# Fitting a nanobody to a Roadblock/LAMTOR2 domain

The surface this nanobody covers is a patch of beta sheet and neighbouring helix, rich in leucines and bordered by loops and a few charged side chains. It belongs to the target, a Roadblock/LAMTOR2 domain-containing protein.

Target sequence: MQETLDALREIPHVISVEFLDKENNNTGLSFQQLSALLNKKSRLTLIGNEGCAVFFENKSSIFLVRTEANVNLGAIDLLIDSLKKRA

Starting nanobody: EVQVVESGGGLVQPGGSLRLSCAASGFTAPFEFYIVAWYRQAPGNQHERVAIIRGDGNTEYRDSVKGRFTISRDNAKNTGYLQMNSLKSEDTAVYYCATRFALYPSPGDRFPYWGQGTQVTVSS

Backbone model:
């Protein structure tokens, strides 16, 4: 877990990797809104002109990767997928 | 591309009301992830922020409009609103809707997407 999170932080153009809960949620959405958006797929990738945001769920926890626009999303996906293999 | 179009401006007497609408389109993410703001600019002045509303409904207001203006949003319609009551002559300005992606780091709270504005004139 922590080793993969550290690897995500090292990908060029990744700004942050954050754990989200009721107390650590500055996204502008409630935790319930975020959970509803992830309900069917455990990962949501939002691509914008200012940057990208990748939400992923792992064992009932939600994580947020914030990036600049020019990030390698494939590298992020591979690392997130490595977390899911242990299930 | 993101587009924002304001409507609902007009001429009203002091004490009157107007409701402004902000129609947004072209987002690559659900509208809930965009912060909606209303700005205004009177001739010779800089833009000033009037109100903001986040995806979870959290709001902030400029002190001079607190209690008179209400910002709201309808996420299903990709639309923001500004209800302006008890209008005063100093509220005369062009009103702009602006949006930004909430999750992008934004030093200085900058908004990149703006409409062309709608004129509000409060006079006798």
């Amino acid at each position: 877990m922590q080793e993969t999170l550290d690897a995500l932080r090292e990908i060029p153009h990744v700004i942050s990797v954050e754990f989200l809960d009721k107390e650590n949620n500055n996204t502008g959405l409630s935790f319930q809104q975020l959970s509803a958006l992830l309900n069917k797929k455990s990962r949501l990738t939002l691509i914008g002109n200012e940057g990208c945001a990748v939400f992923f769920e792992n064992k009932s926890s939600i994580f947020l990767v914030r990036t600049e626009a020019n990030v390698n999303l494939g590298a992020i996906d591979l690392l997130i997928d490595s977390l899911k293999k242990r299930a | 591309e993101v587009q924002v179009v304001e409507s609902g401006g007009g001429l009203v007497q002091p004490g009157g009301s107007l409701r402004l609408s902000c129609a947004a389109s072209g987002f690559t993410a659900p509208f809930e992830f965009y912060i909606v703001a209303w700005y205004r600019q009177a001739p010779g002045n800089q833009h000033e922020r009037v109100a903001i509303i986040r995806g979870d409904g959290n709001t902030e207001y400029r002190d001079s409009v607190k209690g008179r203006f209400t910002i709201s949003r309808d996420n299903a319609k990709n639309t923001g609103y500004l209800q302006m009551n008890s209008l005063k002559s100093e509220d005369t300005a062009v009103y702009y809707c602006a949006t930004r992606f909430a999750l992008y780091p934004s030093p200085g709270d900058r908004f990149p997407y703006w409409g062309q504005g709608t004129q509000v004139t409060v006079s006798s």

All structures and outcomes here are computed, not measured, with each effect coming from a comparison of predicted interfaces. Each mutant is made from the running best and judged against it. Residues are numbered sequentially along each chain, without an antibody numbering scheme.

## CDR3, CDR2 and the target's loops

What does Y104R do, replacing an aromatic ring in the binder's CDR3 loop with a positive charge?

Result: Predicted affinity falls. Binder Tyr104 lies against target Glu50 and Gly51 and hydrogen bonds to the Glu50 backbone. Arginine might seem a natural partner for that glutamate, but the mutant cannot be placed reliably, so there is no evidence of a salt bridge.

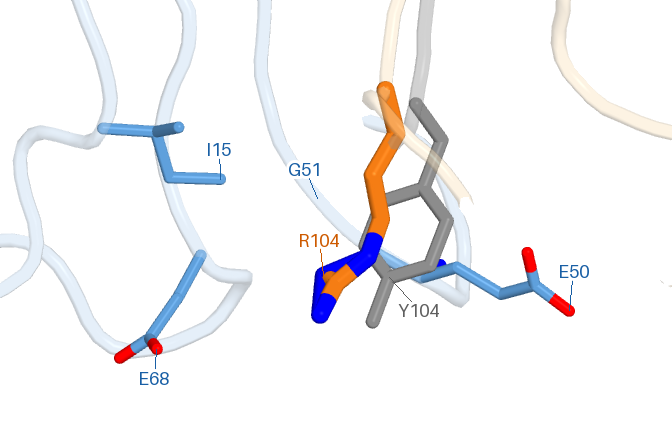
Y104R near target Ile15, Glu50 and Gly51, with the old side chain gray, the new one orange and target residues blue. The close-ups each come from a single predicted structure, whose polar contacts are dashed; only those that persist from model to model count as bonds in the text.

How does D56F, a large ring in CDR2, fare?

Result: Computed binding goes down. Binder Asp56 rests on target Gly28 and Leu29, with a hydrogen bond between its backbone and that of Gly28. The phenylalanine mutant has no dependable pose to compare.

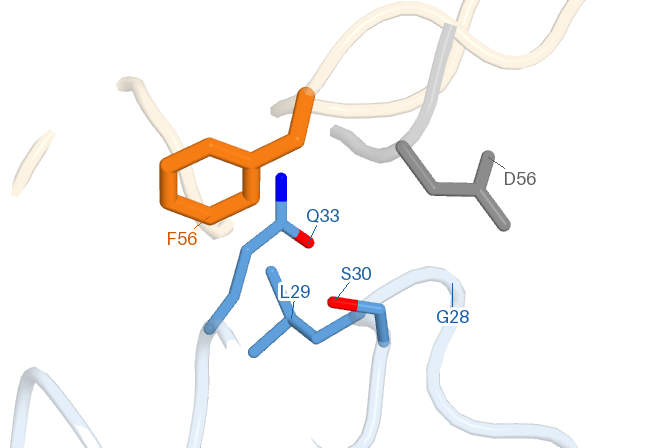
D56F beside target Gly28, Leu29, Ser30 and Gln33.

And D56T, with a small polar side chain at the same spot?

Result: This too is expected to be a weaker binder, and its placement is uncertain. Since bulky and small replacements both lose, aspartate may help shape the CDR2 turn that meets target Gly28. The starting design remains the running best.

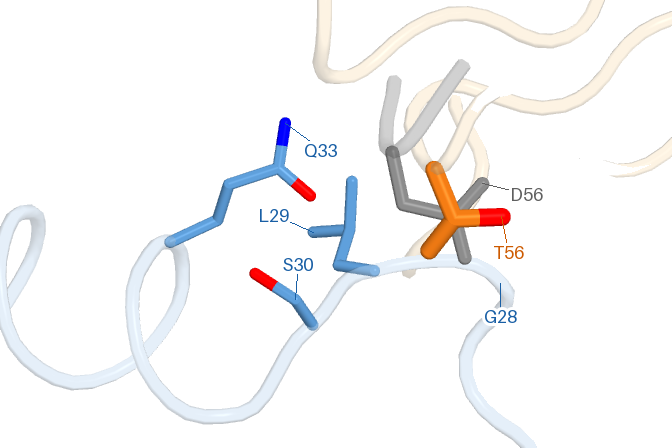
D56T beside target Gly28, Leu29, Ser30 and Gln33.

## CDR1 and the helix

What happens when F33Y adds a hydroxyl to a CDR1 ring?

Result: Predicted affinity rises, and this mutant becomes the running best. Binder Phe33 touches target Leu29, Leu37, Leu46 and Phe55. Tyrosine keeps Leu29 and Leu37 but trades the strand residues for Gln33 on the target's helix, hydrogen bonding to its backbone. That bond probably anchors the ring in a way phenylalanine cannot match.

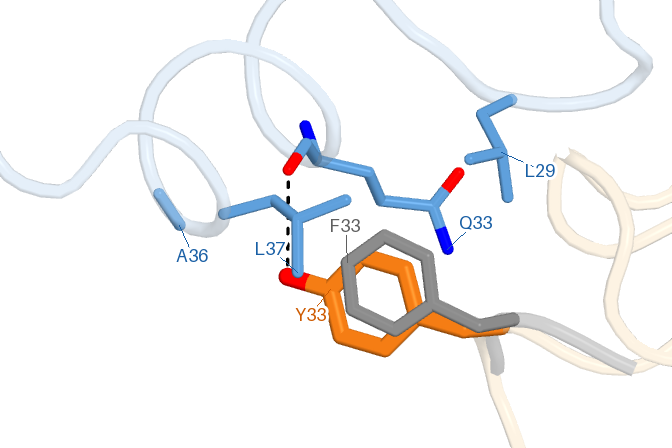
F33Y among target Leu29, Gln33, Ala36 and Leu37, with the old binder laid onto the new pose.

What about Y33E, which puts an acid there?

Result: A large predicted loss follows. No trustworthy pose emerges to replace tyrosine's contacts with target Leu29, Gln33 and Leu37. A likely reason is that charged glutamate sits poorly between leucines and cannot donate a hydrogen bond to a backbone carbonyl. Binder Tyr33 stays.

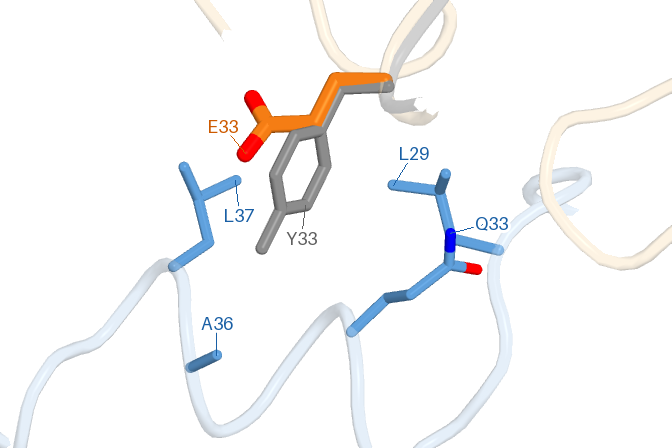
Y33E laid onto the earlier design's pose, near target Leu29, Gln33, Ala36 and Leu37.

## The sheet and its neighbours

How does Y104M, a flexible nonpolar chain in CDR3, compare?

Result: Computed binding goes up sharply, and Y104M joins F33Y in the running best. With Tyr33 in place, binder Tyr104 contacts only target Leu46, whereas methionine reaches Leu46, Gly51 and Cys52. Its unbranched chain plausibly settles more closely against these small strand residues. The gain comes even though binder Arg100 now sits near target Arg66, another positive charge.

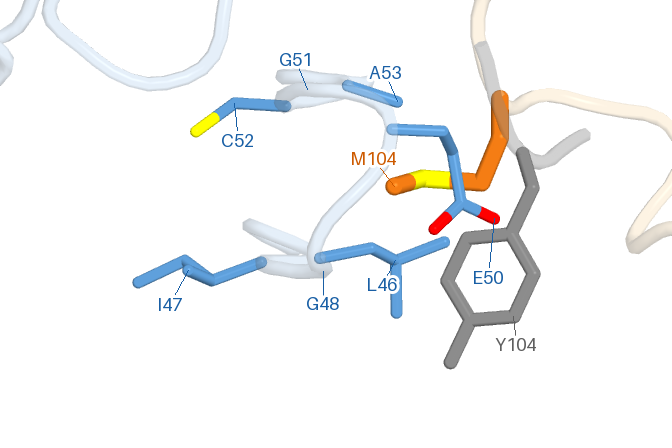
Y104M against target Leu46, Gly51, Cys52 and their neighbours.

What does M104F do, bringing in a ring without tyrosine's hydroxyl?

Result: Predicted affinity is about unchanged, so Met104 stays. Phenylalanine keeps target Leu46 and Cys52, loses Gly51, and adds Ile47, Gly48, Glu50 and Ala53. Binder Tyr113 gains a hydrogen bond to target Glu50 and the arginines separate, but binder Leu103 leaves target Leu46 and Phe55. These changes may simply cancel.

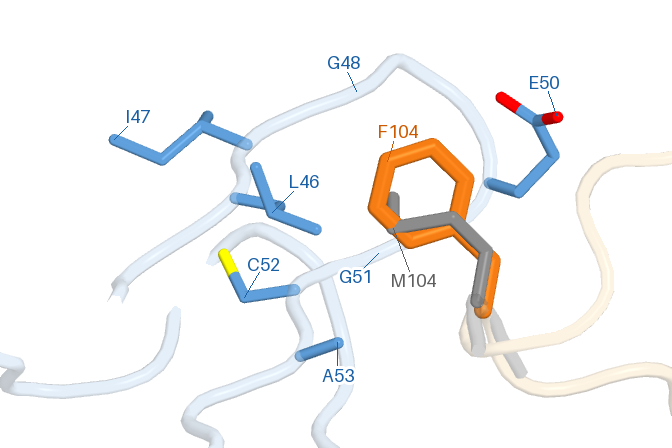
M104F against target Leu46, Ile47, Gly48, Glu50, Cys52 and Ala53.

With Met104 present, what is the effect of the reversal Y33F?

Result: The mutant is expected to be a much weaker binder. The ring loses target Gln33 and its backbone hydrogen bond, picking up Leu34, Leu46 and Phe55 as the pose shifts. Binder Thr28 gains a bond to the backbone of target Ile47, while binder Asp56 and Ala102 lose their hold on target Ser30 and Leu29, respectively. The hydroxyl seems to help position the whole nanobody, and Tyr33 is retained.

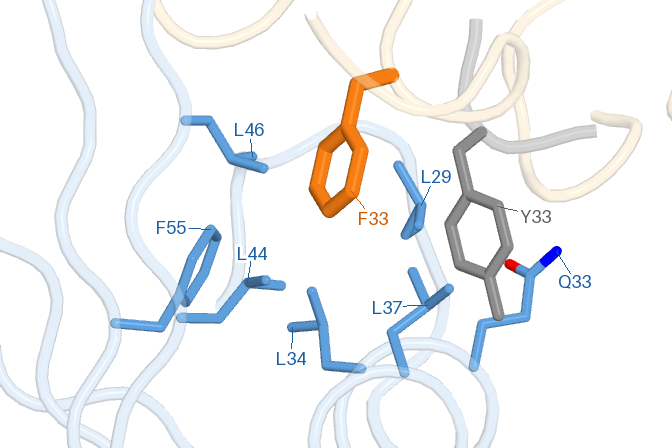
Y33F among target Leu29, Gln33, Leu34, Leu37, Leu46 and Phe55.

What comes of P105L, which swaps a rigid CDR3 residue for a larger, freer one?

Result: Predicted affinity falls steeply. Binder Pro105 touches target Ile15, Gly51 and Arg66, and leucine keeps all but Gly51. Although binder Met104 gains target Ala53, the backbone of binder Ala102 loses its hydrogen bond to target Arg66. Proline restricts backbone rotation, so it may hold CDR3 in the shape that bond needs.

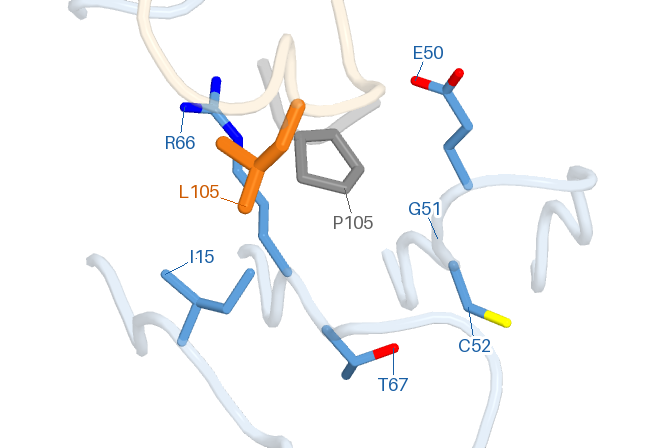
P105L near target Ile15, Gly51 and Arg66.

## The loop around target Gly28

How does the CDR2 turn respond to G55F?

Result: Computed binding goes down a long way. Binder Gly55 uses its backbone to hydrogen bond with target Gln33 and with the backbone of target Gly28. The mutant's binding mode is unresolved, but such a close approach probably leaves little room for a ring.

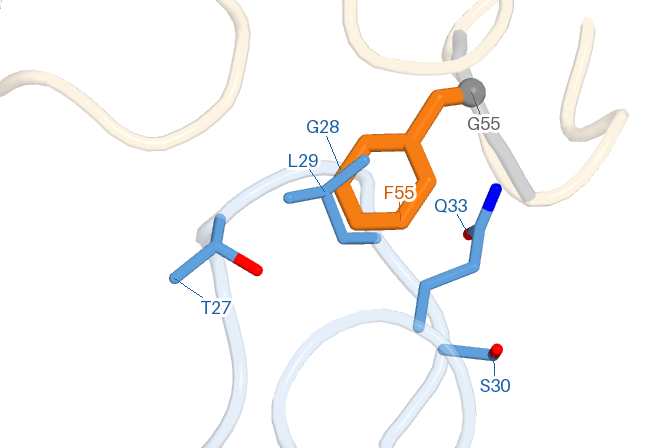
G55F laid onto the earlier design's pose, beside target Gly28, Leu29 and Gln33.

What happens when A102G removes a methyl group from CDR3?

Result: The predicted loss is large. Glycine preserves the backbone hydrogen bond to target Arg66 but gives up alanine's contact with target Leu29. Binder Arg100 moves away from target Arg66 without rescuing the mutant. Lost packing and a floppier loop could both contribute.

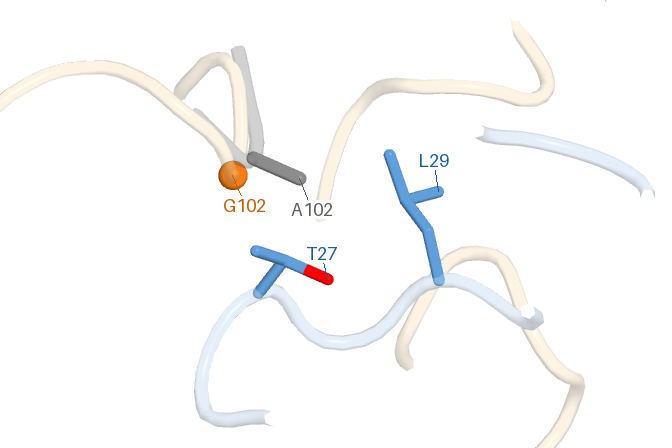
A102G next to target Thr27 and Leu29.

## The leucines between helix and sheet

What does F101I, an exchange of one hydrophobic CDR3 residue for another, do?

Result: Predicted affinity falls markedly. Binder Phe101 leans on target Leu46, which isoleucine only grazes, and binder Leu103 also loses target Leu64. The shorter, branched side chain apparently lacks the ring's reach. The running best still carries just F33Y and Y104M.

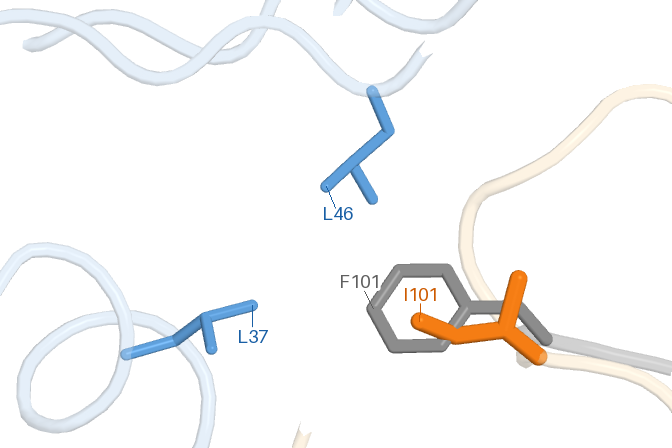
F101I facing target Leu37 and Leu46.

How does A29F, which enlarges a small CDR1 side chain, turn out?

Result: It is expected to be a stronger binder and becomes the running best. Binder Ala29 has no consistent contact, while phenylalanine meets target Leu37, Leu44 and Leu46. Covering these leucines probably supplies the gain. CDR3 adjusts too: binder Leu103 trades target Leu46 for Leu37, and binder Pro105 trades target Ile15 for Cys52.

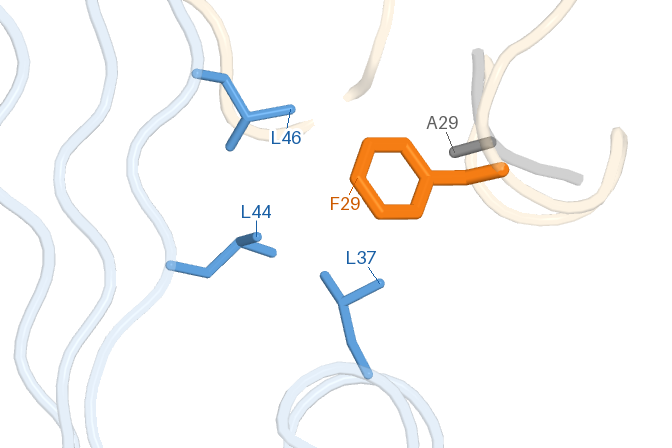
A29F with target Leu37, Leu44 and Leu46.

What follows from M104L, which gives this CDR3 position a branched chain?

Result: Computed binding goes down, and Met104 stays. Leucine keeps methionine's contacts with target Leu46 and Cys52 and adds Gly48, so its own contacts do not explain the loss. The cost may lie nearby, where binder Phe101 and Leu103 lose target Leu37, although Leu103 gains target Leu34 and Leu46.

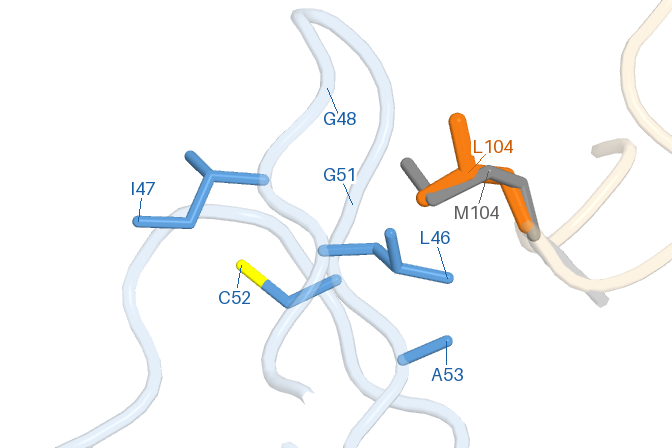
M104L against target Leu46, Gly48 and Cys52.

## The loops at the rim

What about G55A, the smallest possible addition to the CDR2 glycine?

Result: Even this brings a large predicted loss. Alanine keeps the backbone bond to target Gly28 and touches Leu29, but the hydrogen bond to target Gln33 disappears, and binder Met104 loses target Cys52. Together with G55F, this suggests that the turn depends on glycine's small size or unusual backbone freedom.

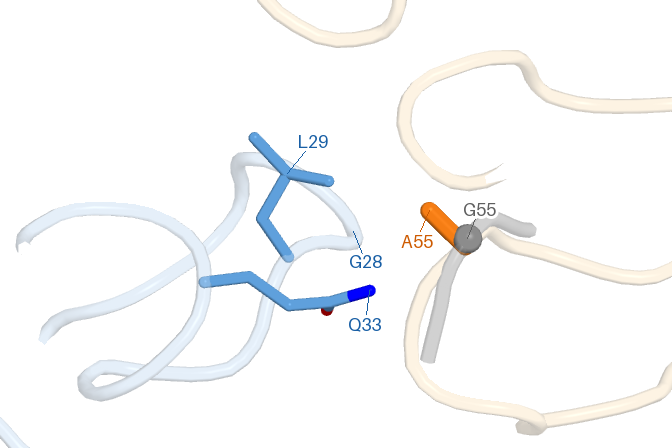
G55A beside target Gly28, Leu29 and Gln33.

What does I35L do by moving a side-chain branch in CDR1?

Result: Computed binding holds roughly steady, and Ile35 is kept. Binder Ile35 only brushes target Thr27, and leucine makes similarly faint contact with Thr27 and Gly28. Binder Met104 loses target Cys52 here as well, so that change alone is unlikely to explain G55A.

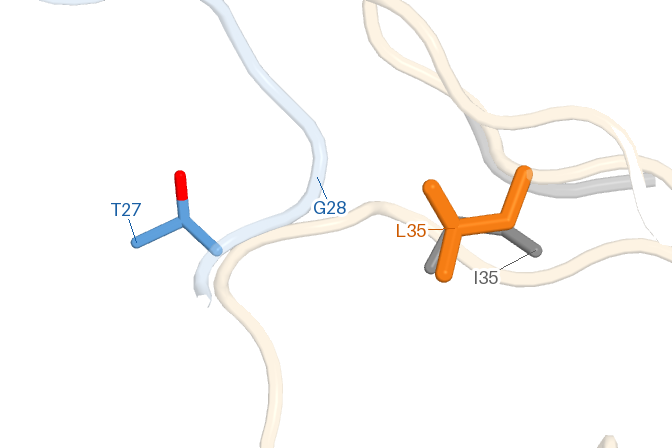
I35L near target Thr27 and Gly28.

How does P112Y, a tyrosine near the end of CDR3, fare?

Result: Predicted affinity falls, so Pro112 remains. Proline scarcely reaches target Glu50, whereas tyrosine packs against it, and binder Pro105 regains target Ile15. These added contacts do not account for the loss; perhaps the proline supports the loop's shape.

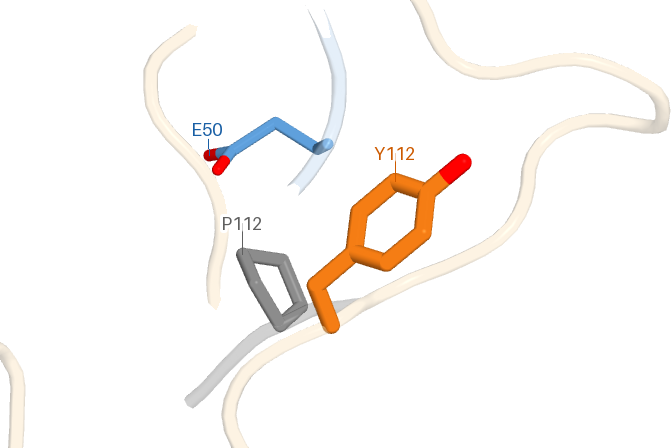
P112Y next to target Glu50.

## The whole interface

The overall best design carries A29F, F33Y and Y104M. It is expected to be a much stronger binder than the starting nanobody, and its interface is modelled with confidence.

Final nanobody: EVQVVESGGGLVQPGGSLRLSCAASGFTFPFEYYIVAWYRQAPGNQHERVAIIRGDGNTEYRDSVKGRFTISRDNAKNTGYLQMNSLKSEDTAVYYCATRFALMPSPGDRFPYWGQGTQVTVSS

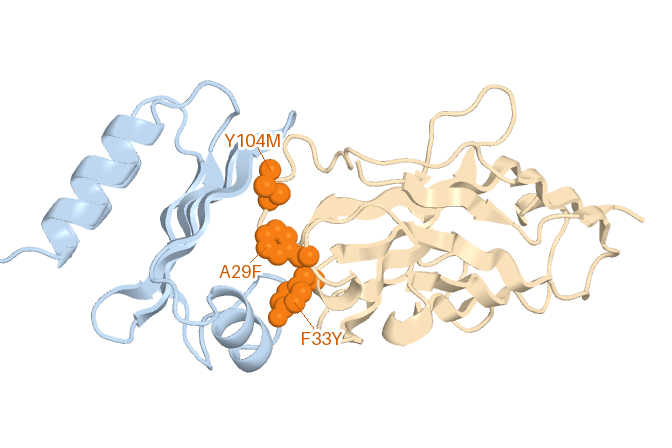
The final complex, with the target pale blue, the binder pale orange and the side chains that differ from the start as orange spheres.

The predictions favor a binder that covers this target's leucines with well-fitted hydrophobic side chains. That means a ring at binder position 29 for target Leu37, Leu44 and Leu46, and another at position 101 for Leu37 and Leu46. At binder position 33 they favor tyrosine, which combines packing with a hydrogen bond to the backbone of target Gln33. Binder position 104, over target Leu46 and Cys52, does about equally well with methionine or phenylalanine, and less well with tyrosine, leucine or arginine.

Around this core, the predictions favor preserving backbone hydrogen bonds and the residues that appear to support them. Binder Gly55 and Asp56 pair with target Gly28, while binder Ala102 and Leu103 bond to target Arg66, with binder Pro105 alongside. Leu103 also packs broadly, though no mutant tests it. The changes to avoid are adding a side chain at binder position 55, putting an acid at 33, trimming Phe101 or Ala102, and replacing Asp56, Pro105 or Pro112 for the sake of extra contact.